# Substitutions in an antibody Fv modelled against a Halioglobus peptidase domain

A methionine, flexible and nonpolar, lay on one of the β-strands that formed much of this binding site. The target was a peptidase S24/S26A/S26B/S26C domain-containing protein from Halioglobus, possibly a single domain of it. All structures and effects on binding described here were estimates from a predictive model, and none was measured.

Target sequence: MTSRAHIAEVLREGEALKLTVNGECMMPTLGPGSCITAQKANKYLPGDVLVFTTSHDSMLVHRLLGTLPGERLLCKADREPRPDALLPITRVVGRVIEIEGQPLRTQATKRLTCCLAFAWHLTRLATAKLVPRKTV

Starting design: VH: EVQLVESGGGLVQPGGSLRLSCATSGYTLDDYRIHWVRQAPGKGLEWVASIYTEDGSTNYNQRFKGRFTISLDKSKRTAYLQMNSLRAEDTAVYYCASSILFLSDYWGQGTLVTVSS VL: DIQMTQSPSSLSASVGDRVTITCRASQSSSDNVGNLLHWYQQKPGKAPKVLISYAINLQSGVPSRFSGSGSGTDFTLTISSLQPEDFATYYCQHNQNGLLTFGQGTKVEIK

The two are predicted to dock like this:
Amino acid sequence: MTSRAHIAEVLREGEALKLTVNGECMMPTLGPGSCITAQKANKYLPGDVLVFTTSHDSMLVHRLLGTLPGERLLCKADREPRPDALLPITRVVGRVIEIEGQPLRTQATKRLTCCLAFAWHLTRLATAKLVPRKTV
Amino acid sequence: EVQLVESGGGLVQPGGSLRLSCATSGYTLDDYRIHWVRQAPGKGLEWVASIYTEDGSTNYNQRFKGRFTISLDKSKRTAYLQMNSLRAEDTAVYYCASSILFLSDYWGQGTLVTVSS
Amino acid sequence: DIQMTQSPSSLSASVGDRVTITCRASQSSSDNVGNLLHWYQQKPGKAPKVLISYAINLQSGVPSRFSGSGSGTDFTLTISSLQPEDFATYYCQHNQNGLLTFGQGTKVEIK
Repeated sequence: MTSRAHIAEVLREGEALKLTVNGECMMPTLGPGSCITAQKANKYLPGDVLVFTTSHDSMLVHRLLGTLPGERLLCKADREPRPDALLPITRVVGRVIEIEGQPLRTQATKRLTCCLAFAWHLTRLATAKLVPRKTV
Repeated sequence: EVQLVESGGGLVQPGGSLRLSCATSGYTLDDYRIHWVRQAPGKGLEWVASIYTEDGSTNYNQRFKGRFTISLDKSKRTAYLQMNSLRAEDTAVYYCASSILFLSDYWGQGTLVTVSS
Repeated sequence: DIQMTQSPSSLSASVGDRVTITCRASQSSSDNVGNLLHWYQQKPGKAPKVLISYAINLQSGVPSRFSGSGSGTDFTLTISSLQPEDFATYYCQHNQNGLLTFGQGTKVEIK
């Protein structure tokens, strides 16, 4: 039996886990009651739908916008305007490859939209850091 | 390999206190949970408390909140269960278990706590 | 708080029999991704061992005669052809918002 001490080691590459979605934040792609299959991969691409854990004892499924240096991921729920806090890749269970037994095919236009959203949020973060506080 | 070793069980009088230890090894990151689960003789499993190793946040079965306290020494990778105001019905084998992704797939061998006059 | 009702509390069956154990939750999980229900096997004097994770996923090294099903509030563990080594007590365990709840257990005895 292989010891599993890390979220990235829960599943080996290519292994999968079946889960049920309970929320509406990924509508219309995922709805409540949907059975999804999450598959472990070595890397993830913008537009992938990821299952991951949080520090609040929950498991979430959100869309990847992009990857920062240090294997930090920026994800966002489709229905929410704000992205999540940065996510280390070590919290990712896998990407959704099937919904109700049917392959999930993320369209190239959706992937491009995610890349644009990623660039936008990076720009806002850089702009915010360059705006000085009123001290004088 | 992940290993969990409980210690600190023994005989204690009603009203007494006891501290159990759960030493963990084999984890490389601080994003797993340690649980205490007890089993009275001939009875089922009962969850007592949990602690998240990353931020030290805790969860308690309300039956034990106020009497039992879980804590973590990250430098020793050891969780503790402080049990106060012990009663005869607290007699049980106390297991520590660890979970990744909300699945408790590693368990210690248990430590017996006997509360008796 | 979720209450778990597991049935039957005990059963006696012959080798080769199909065995079904059920767990019912008092309410569905509120997690974004649910079915945080697991099945454990415990043999006398030993710590529990995971058989089925997330209601339906067979753990590595567990014989294929074990299977899990269900979602929402109703969950089932099935042993398709009972073997002598399956004498044990079985527990379901549910997670919600960092709280763990075990079913009462089902003792399986081989005739």

Numbering ran sequentially along each chain, without a standard antibody scheme. Binder residues are marked heavy or light, and unmarked residues belong to the target.

In the starting model, CDR-L1 formed backbone hydrogen bonds with target T20, N22, G23 and the methionine, M59. CDR-L2 lay against L17, K18 and L19. CDR-H3 covered a largely nonpolar surface including I7, V10, T53, M59 and V93, and heavy R33 formed a salt bridge with D57. Each step altered the running best and was compared with it.

## Step 1: heavy G26->S

Heavy G26->S probably made no real difference to predicted affinity. Neither residue at this CDR-H1 position held a steady contact with the target, so the added hydroxyl had no evident partner. Heavy L29 lost its contact with H6 at no apparent cost. The starting design remained the running best.

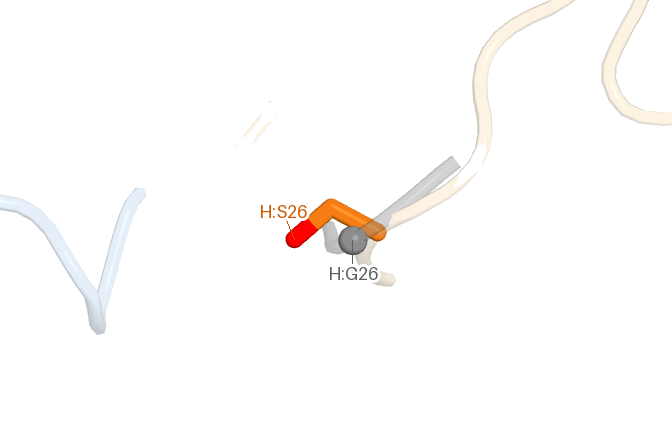
Heavy G26->S, with the old binder overlaid on the new pose and no target residue near enough to draw; close-ups show old side chains in gray, new ones in orange and target residues in blue. Each close-up shows one of several predicted models, with close polar atoms joined by dashes; the text follows the consensus of the predictions, so the two can differ.

## Step 2: light D31->G

Versus the running best, the light D31->G variant was predicted to be the stronger binder. The backbone of the CDR-L1 aspartate had hydrogen-bonded to target N22, whereas glycine only grazed N22, M59 and L60. Nearby, light N35 gained contact with L19 and a hydrogen bond to the T20 backbone, and light L36 reached M59, although light V33 left V61 and light N57 left L17. Glycine's conformational freedom may have let the loop settle better against the strands. The substitution was carried forward.

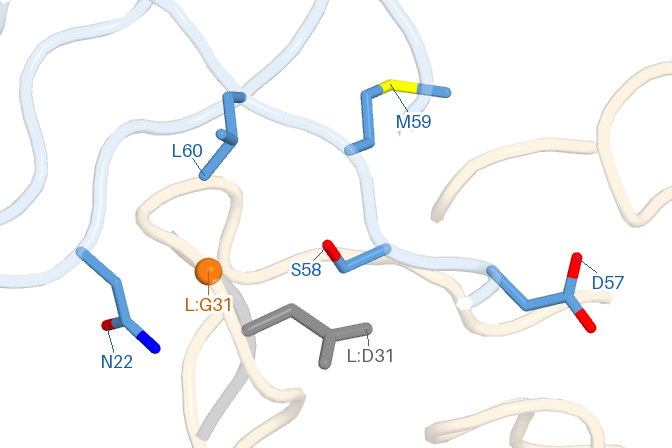
Light D31->G beside target N22, D57, S58, M59 and L60.

## Step 3: light N97->D

Light N97->D tended to improve modelled binding. Both residues at this CDR-L3 position only brushed target H56 and D57, so the contacts did not explain the gain. A carboxylate might suit the neighboring histidine, but it also lay near the like-charged D57. This variant became the running best.

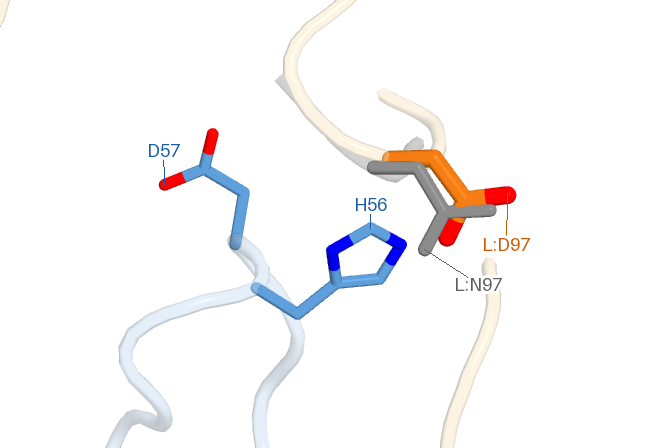
Light N97->D near target H56 and D57.

## Step 4: light V33->Q + light N35->H

The light V33->Q + light N35->H variant was classified by prediction as strongly affinity-reducing. In CDR-L1, valine had rested on target L19 and M59; glutamine instead touched L60 and paired its backbone with N22. Histidine lay against T20 and N22 and formed a backbone pair with T20, but lacked the asparagine's L19 contact and side-chain hydrogen bond. Withdrawing from the nonpolar L19 and M59 surface was a plausible cause, though the two effects could not be separated. Neither substitution was kept.

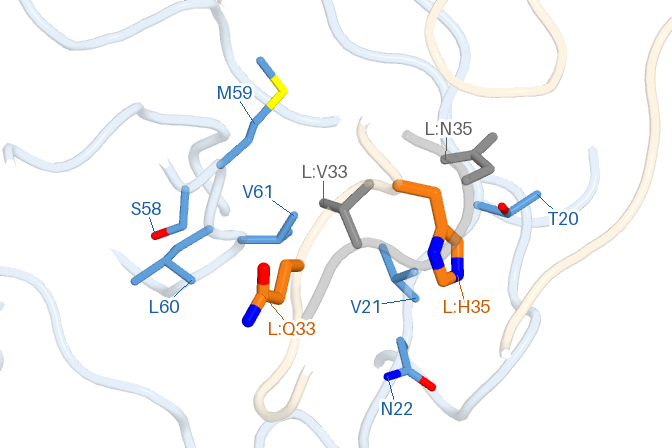
Light V33->Q + light N35->H with target T20, V21, N22 and S58 through V61.

## Step 5: heavy L101->F + heavy Y106->A

The affinity of the heavy L101->F + heavy Y106->A variant was estimated to be higher than that of the running best. In CDR-H3, leucine had contacted target I7, V10, M59 and V93, while phenylalanine lay against T53, R91, V92 and V93. Its broad ring may have better suited the valines and the aliphatic part of the arginine. Heavy Y52 also reached R91, light Y54 gained contact with M59, and light N32 paired its backbone with M59.

Heavy position 106 had no steady target contact immediately before or after the change. This step alone could not apportion the gain, and both substitutions were carried forward.

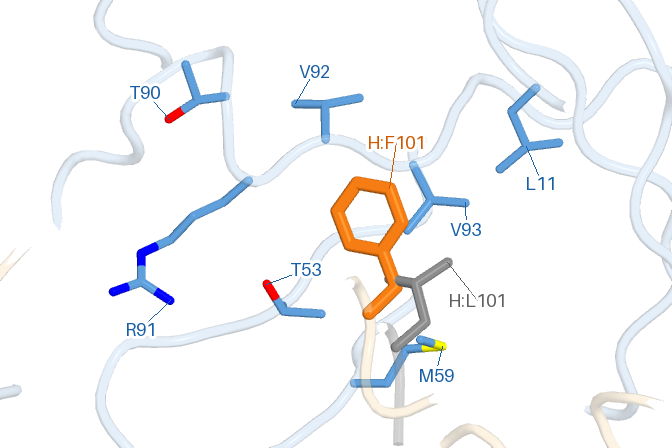
Heavy L101->F with target L11, T53, M59 and T90 through V93.

## Step 6: heavy S99->T

Taken alone, heavy S99->T was predicted to bind less tightly than the running best. Neither residue engaged the target steadily, and a new contact between heavy R33 and D57 did not account for the loss. The β-branched threonine may have disturbed the base of CDR-H3. Serine was retained.

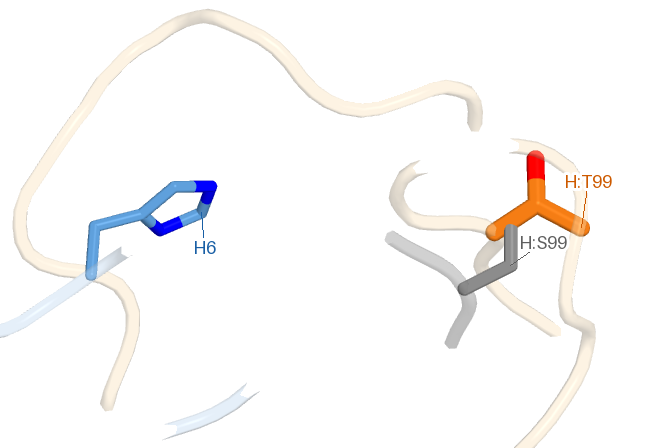
Heavy S99->T near target H6.

## Step 7: light N57->Q

The model's reading of light N57->Q was a probable large loss in affinity. The CDR-L2 asparagine had contacted target L17 and K18 and hydrogen-bonded to the K18 backbone. Glutamine kept only the L17 contact, suggesting that its extra methylene carried the amide out of register with the strand. A new backbone pairing between light G98 and D57 did not compensate, and the substitution was discarded.

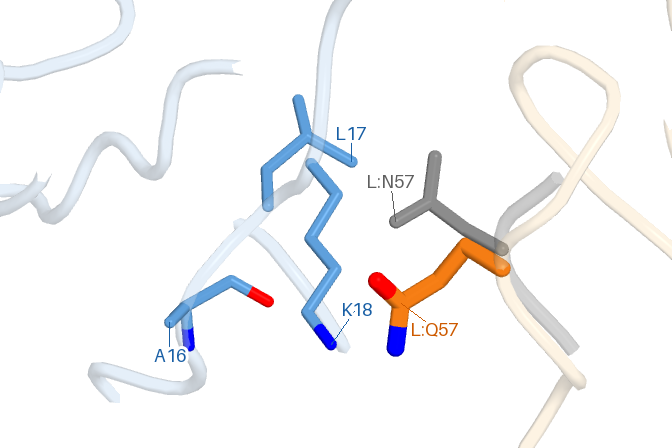
Light N57->Q against target A16, L17 and K18.

## Step 8: heavy Y27->K + heavy D105->N

Versus the running best, heavy Y27->K + heavy D105->N was probably an equally good binder in the model. Neither position, in CDR-H1 and CDR-H3 respectively, had a steady target contact before or after. The shift toward positive charge presumably fell too far from the interface to matter. The running best was unchanged.

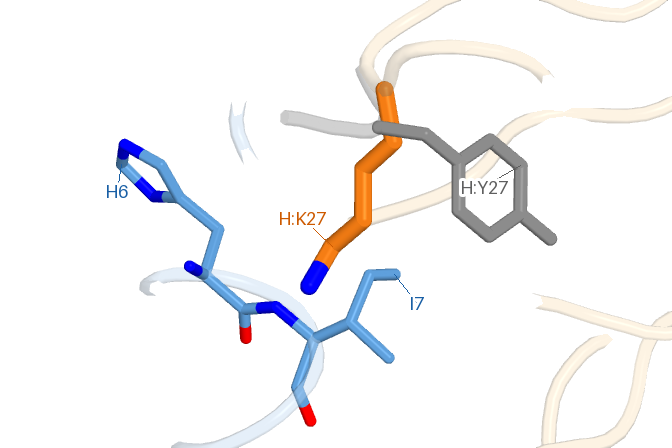
Heavy Y27->K near target H6 and I7.

## Step 9: heavy F101->L

Heavy F101->L tended to worsen predicted binding. Leucine contacted target I7, M59 and V93, giving up the ring's contacts with T53, R91 and V92. The pose shifted, heavy Y52 left R91, and both light N32 and light Y54 lost their interactions with M59. Because heavy A106 stayed in place, this reversal isolated a benefit of phenylalanine, which appeared to position both chains. Phenylalanine was retained.

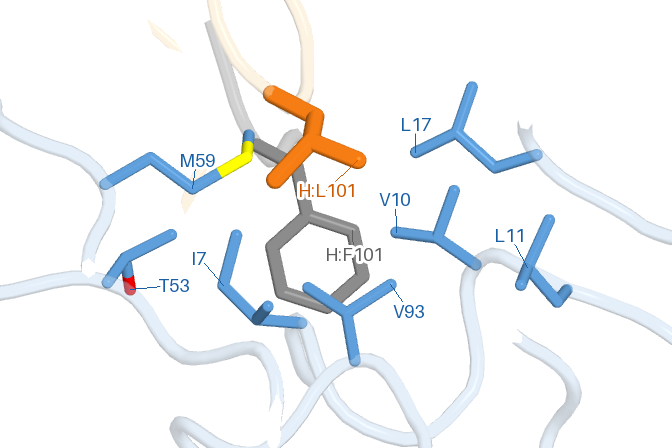
Heavy F101->L with target I7, V10, L11, L17, T53, M59 and V93.

## Step 10: heavy L103->V + light Y54->S

The predicted classification of heavy L103->V + light Y54->S was strongly affinity-reducing. The CDR-L2 tyrosine had spanned target L17, L19 and M59, whereas serine scarcely reached L19. The pose moved, and heavy F101 left T53 and R91 while gaining L17. Uncovering this nonpolar patch was a likely cause. Heavy position 103 had no steady target contact with either residue, but an indirect effect on CDR-H3 could not be excluded. Both substitutions were dropped.

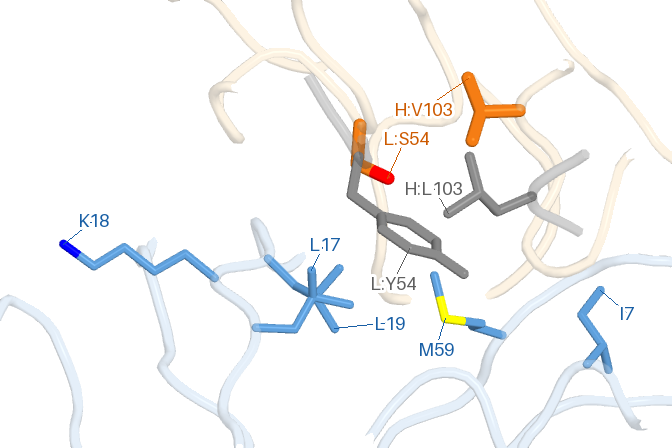
Light Y54->S + heavy L103->V with target I7, L17, K18, L19 and M59.

## Step 11: light N32->T + light G34->Q

Affinity for light N32->T + light G34->Q was estimated to fall below that of the running best. Threonine kept the backbone pairing with target N22 and touched V21 and L60. However, it lost the asparagine's backbone pairing with M59, its contacts with C25 and V61, and its hydrogen bond to the V61 backbone. Glutamine preserved the glycine's pairing with T20 and added an N22 contact. The lost hydrogen bonds offered the simplest explanation, although neither CDR-L1 substitution was tested alone. The pair was not kept.

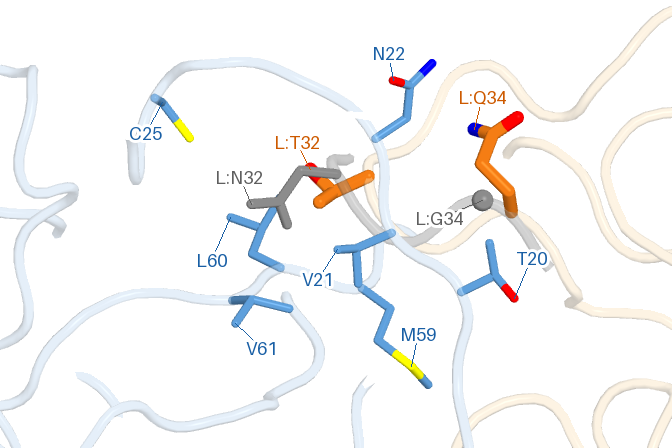
Light N32->T + light G34->Q with target T20, V21, N22, C25, M59, L60 and V61.

## Step 12: heavy F101->L + light G31->D

Taken together, heavy F101->L + light G31->D gave a variant expected to bind far less tightly than the running best. Leucine contacted target V10, M59 and V93, again leaving T53, R91 and V92. Aspartate restored the backbone hydrogen bond to N22 and touched S58, but the pose shifted and light N32 lost its M59 pairing and V61 contact. The loss exceeded that in step 9, consistent with a separate benefit from glycine. The running best stood.

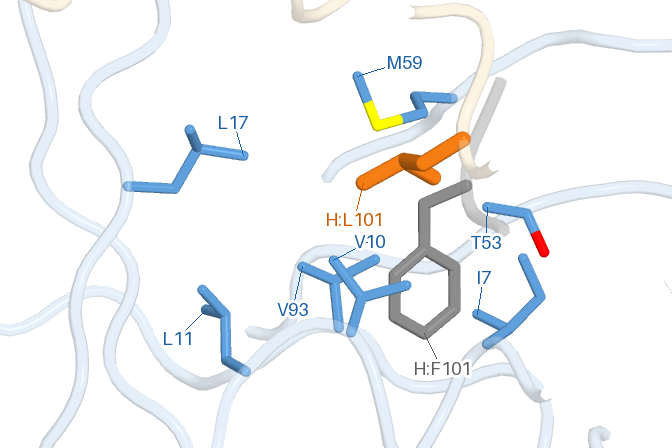
Heavy F101->L with target I7, V10, L11, L17, T53, M59 and V93.

## Step 13: light Y54->I

For light Y54->I, the prediction was a probable loss in affinity. Isoleucine kept the contacts with target L17 and M59 but missed L19. As the pose shifted, heavy F101 left V92 and V93, and heavy Y52 left R91. Together with step 10, this suggested that the patch needed the breadth of a ring as well as hydrophobicity. Tyrosine was retained.

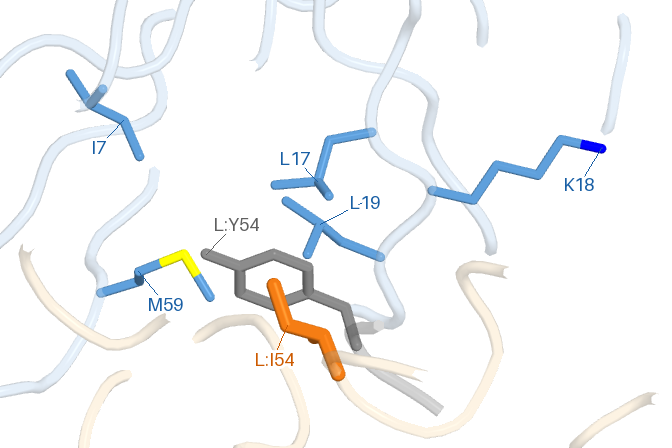
Light Y54->I with target I7, L17, K18, L19 and M59.

## Step 14: light V33->M

Versus the running best, light V33->M was modelled as the weaker binder. Methionine kept the valine's contacts with target L19 and M59 and extended to V21 and V61. Meanwhile, light N32 lost contact with V61, light Y54 with M59, and heavy Y52 with R91. The longer side chain may have displaced its neighbors, offsetting its own wider reach. Valine was retained.

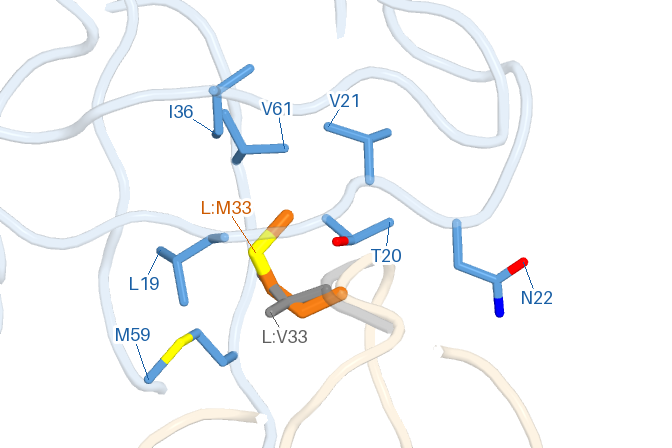
Light V33->M with target L19 through N22, I36, M59 and V61.

## Step 15: heavy L29->P

Heavy L29->P tended to leave predicted binding alone. By this stage the leucine had no steady target contact, and proline made none. This part of CDR-H1 apparently tolerated the backbone restraint. The substitution was not adopted.

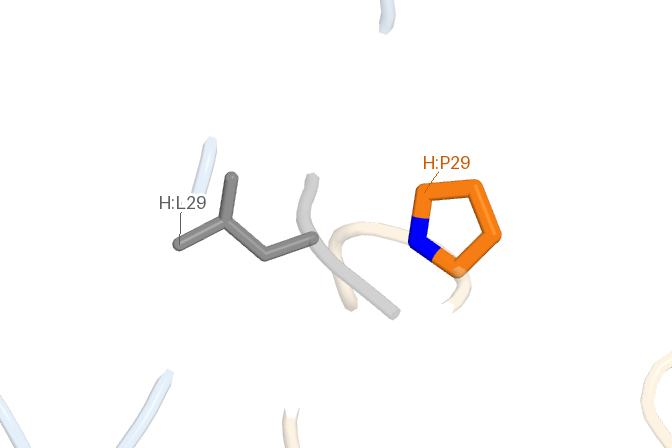
Heavy L29->P, with the old binder overlaid on the new pose and no target residue near enough to draw.

## Step 16: heavy Y27->T + heavy E54->R

The heavy Y27->T + heavy E54->R variant was predicted to be affinity-neutral. Neither original residue had a steady target contact. Threonine in CDR-H1 grazed target T2 and arginine in CDR-H2 grazed T90, presumably too lightly to matter despite the charge reversal. The running best was unchanged.

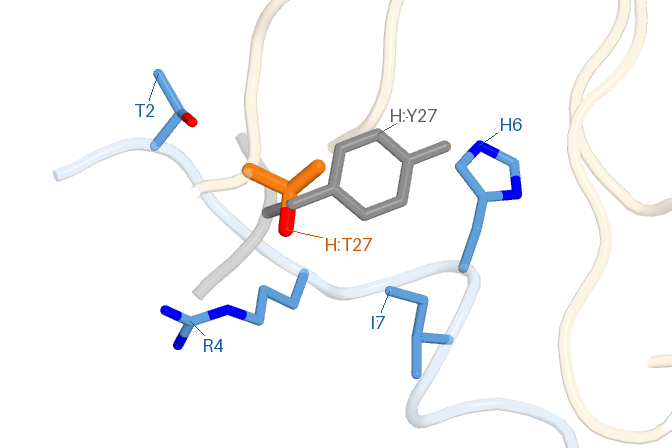
Heavy Y27->T near target T2, R4, H6 and I7.

## The final design and what the predictions favored

The best design overall came from step 5 and carried light D31->G + light N97->D + heavy L101->F + heavy Y106->A. It was predicted to bind far better than the starting design, with a confidently modelled interface.

Final design: VH: EVQLVESGGGLVQPGGSLRLSCATSGYTLDDYRIHWVRQAPGKGLEWVASIYTEDGSTNYNQRFKGRFTISLDKSKRTAYLQMNSLRAEDTAVYYCASSIFFLSDAWGQGTLVTVSS VL: DIQMTQSPSSLSASVGDRVTITCRASQSSSGNVGNLLHWYQQKPGKAPKVLISYAINLQSGVPSRFSGSGSGTDFTLTISSLQPEDFATYYCQHNQDGLLTFGQGTKVEIK

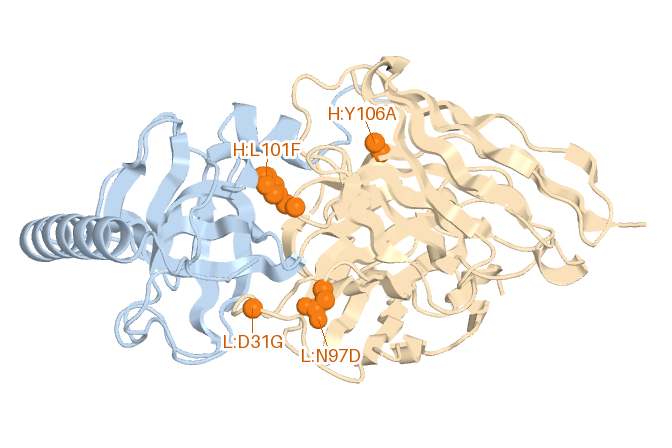
The final complex, with the target in pale blue, the binder in pale orange and side chains that differ from the start as orange spheres.

The predictions favored close-fitting nonpolar cover for target L17, L19 and M59, supplied by an aromatic ring at light 54 and a compact valine at light 33. They also favored phenylalanine over leucine at heavy 101, facing T53 and R91 through V93. Heavy F102 on M59 and the salt bridge from heavy R33 to D57 were present in both the starting and final models, but neither residue was varied.

The target's exposed backbone appeared to suit short amides. The evidence was clearest for light N57 at K18, and came only from paired substitutions for light N32 at V61 and light N35 at T20. Glycine was preferred to aspartate at light 31. Aspartate was preferred at light 97, whose backbone paired with D57 in the final model, though the reason for that preference remained unclear.

The predictions argued against lengthening light 33 or light 57, removing the ring at light 54 or heavy 101, and placing threonine at heavy 99. The peripheral substitutions tried in CDR-H1 and CDR-H2 offered no predicted gain.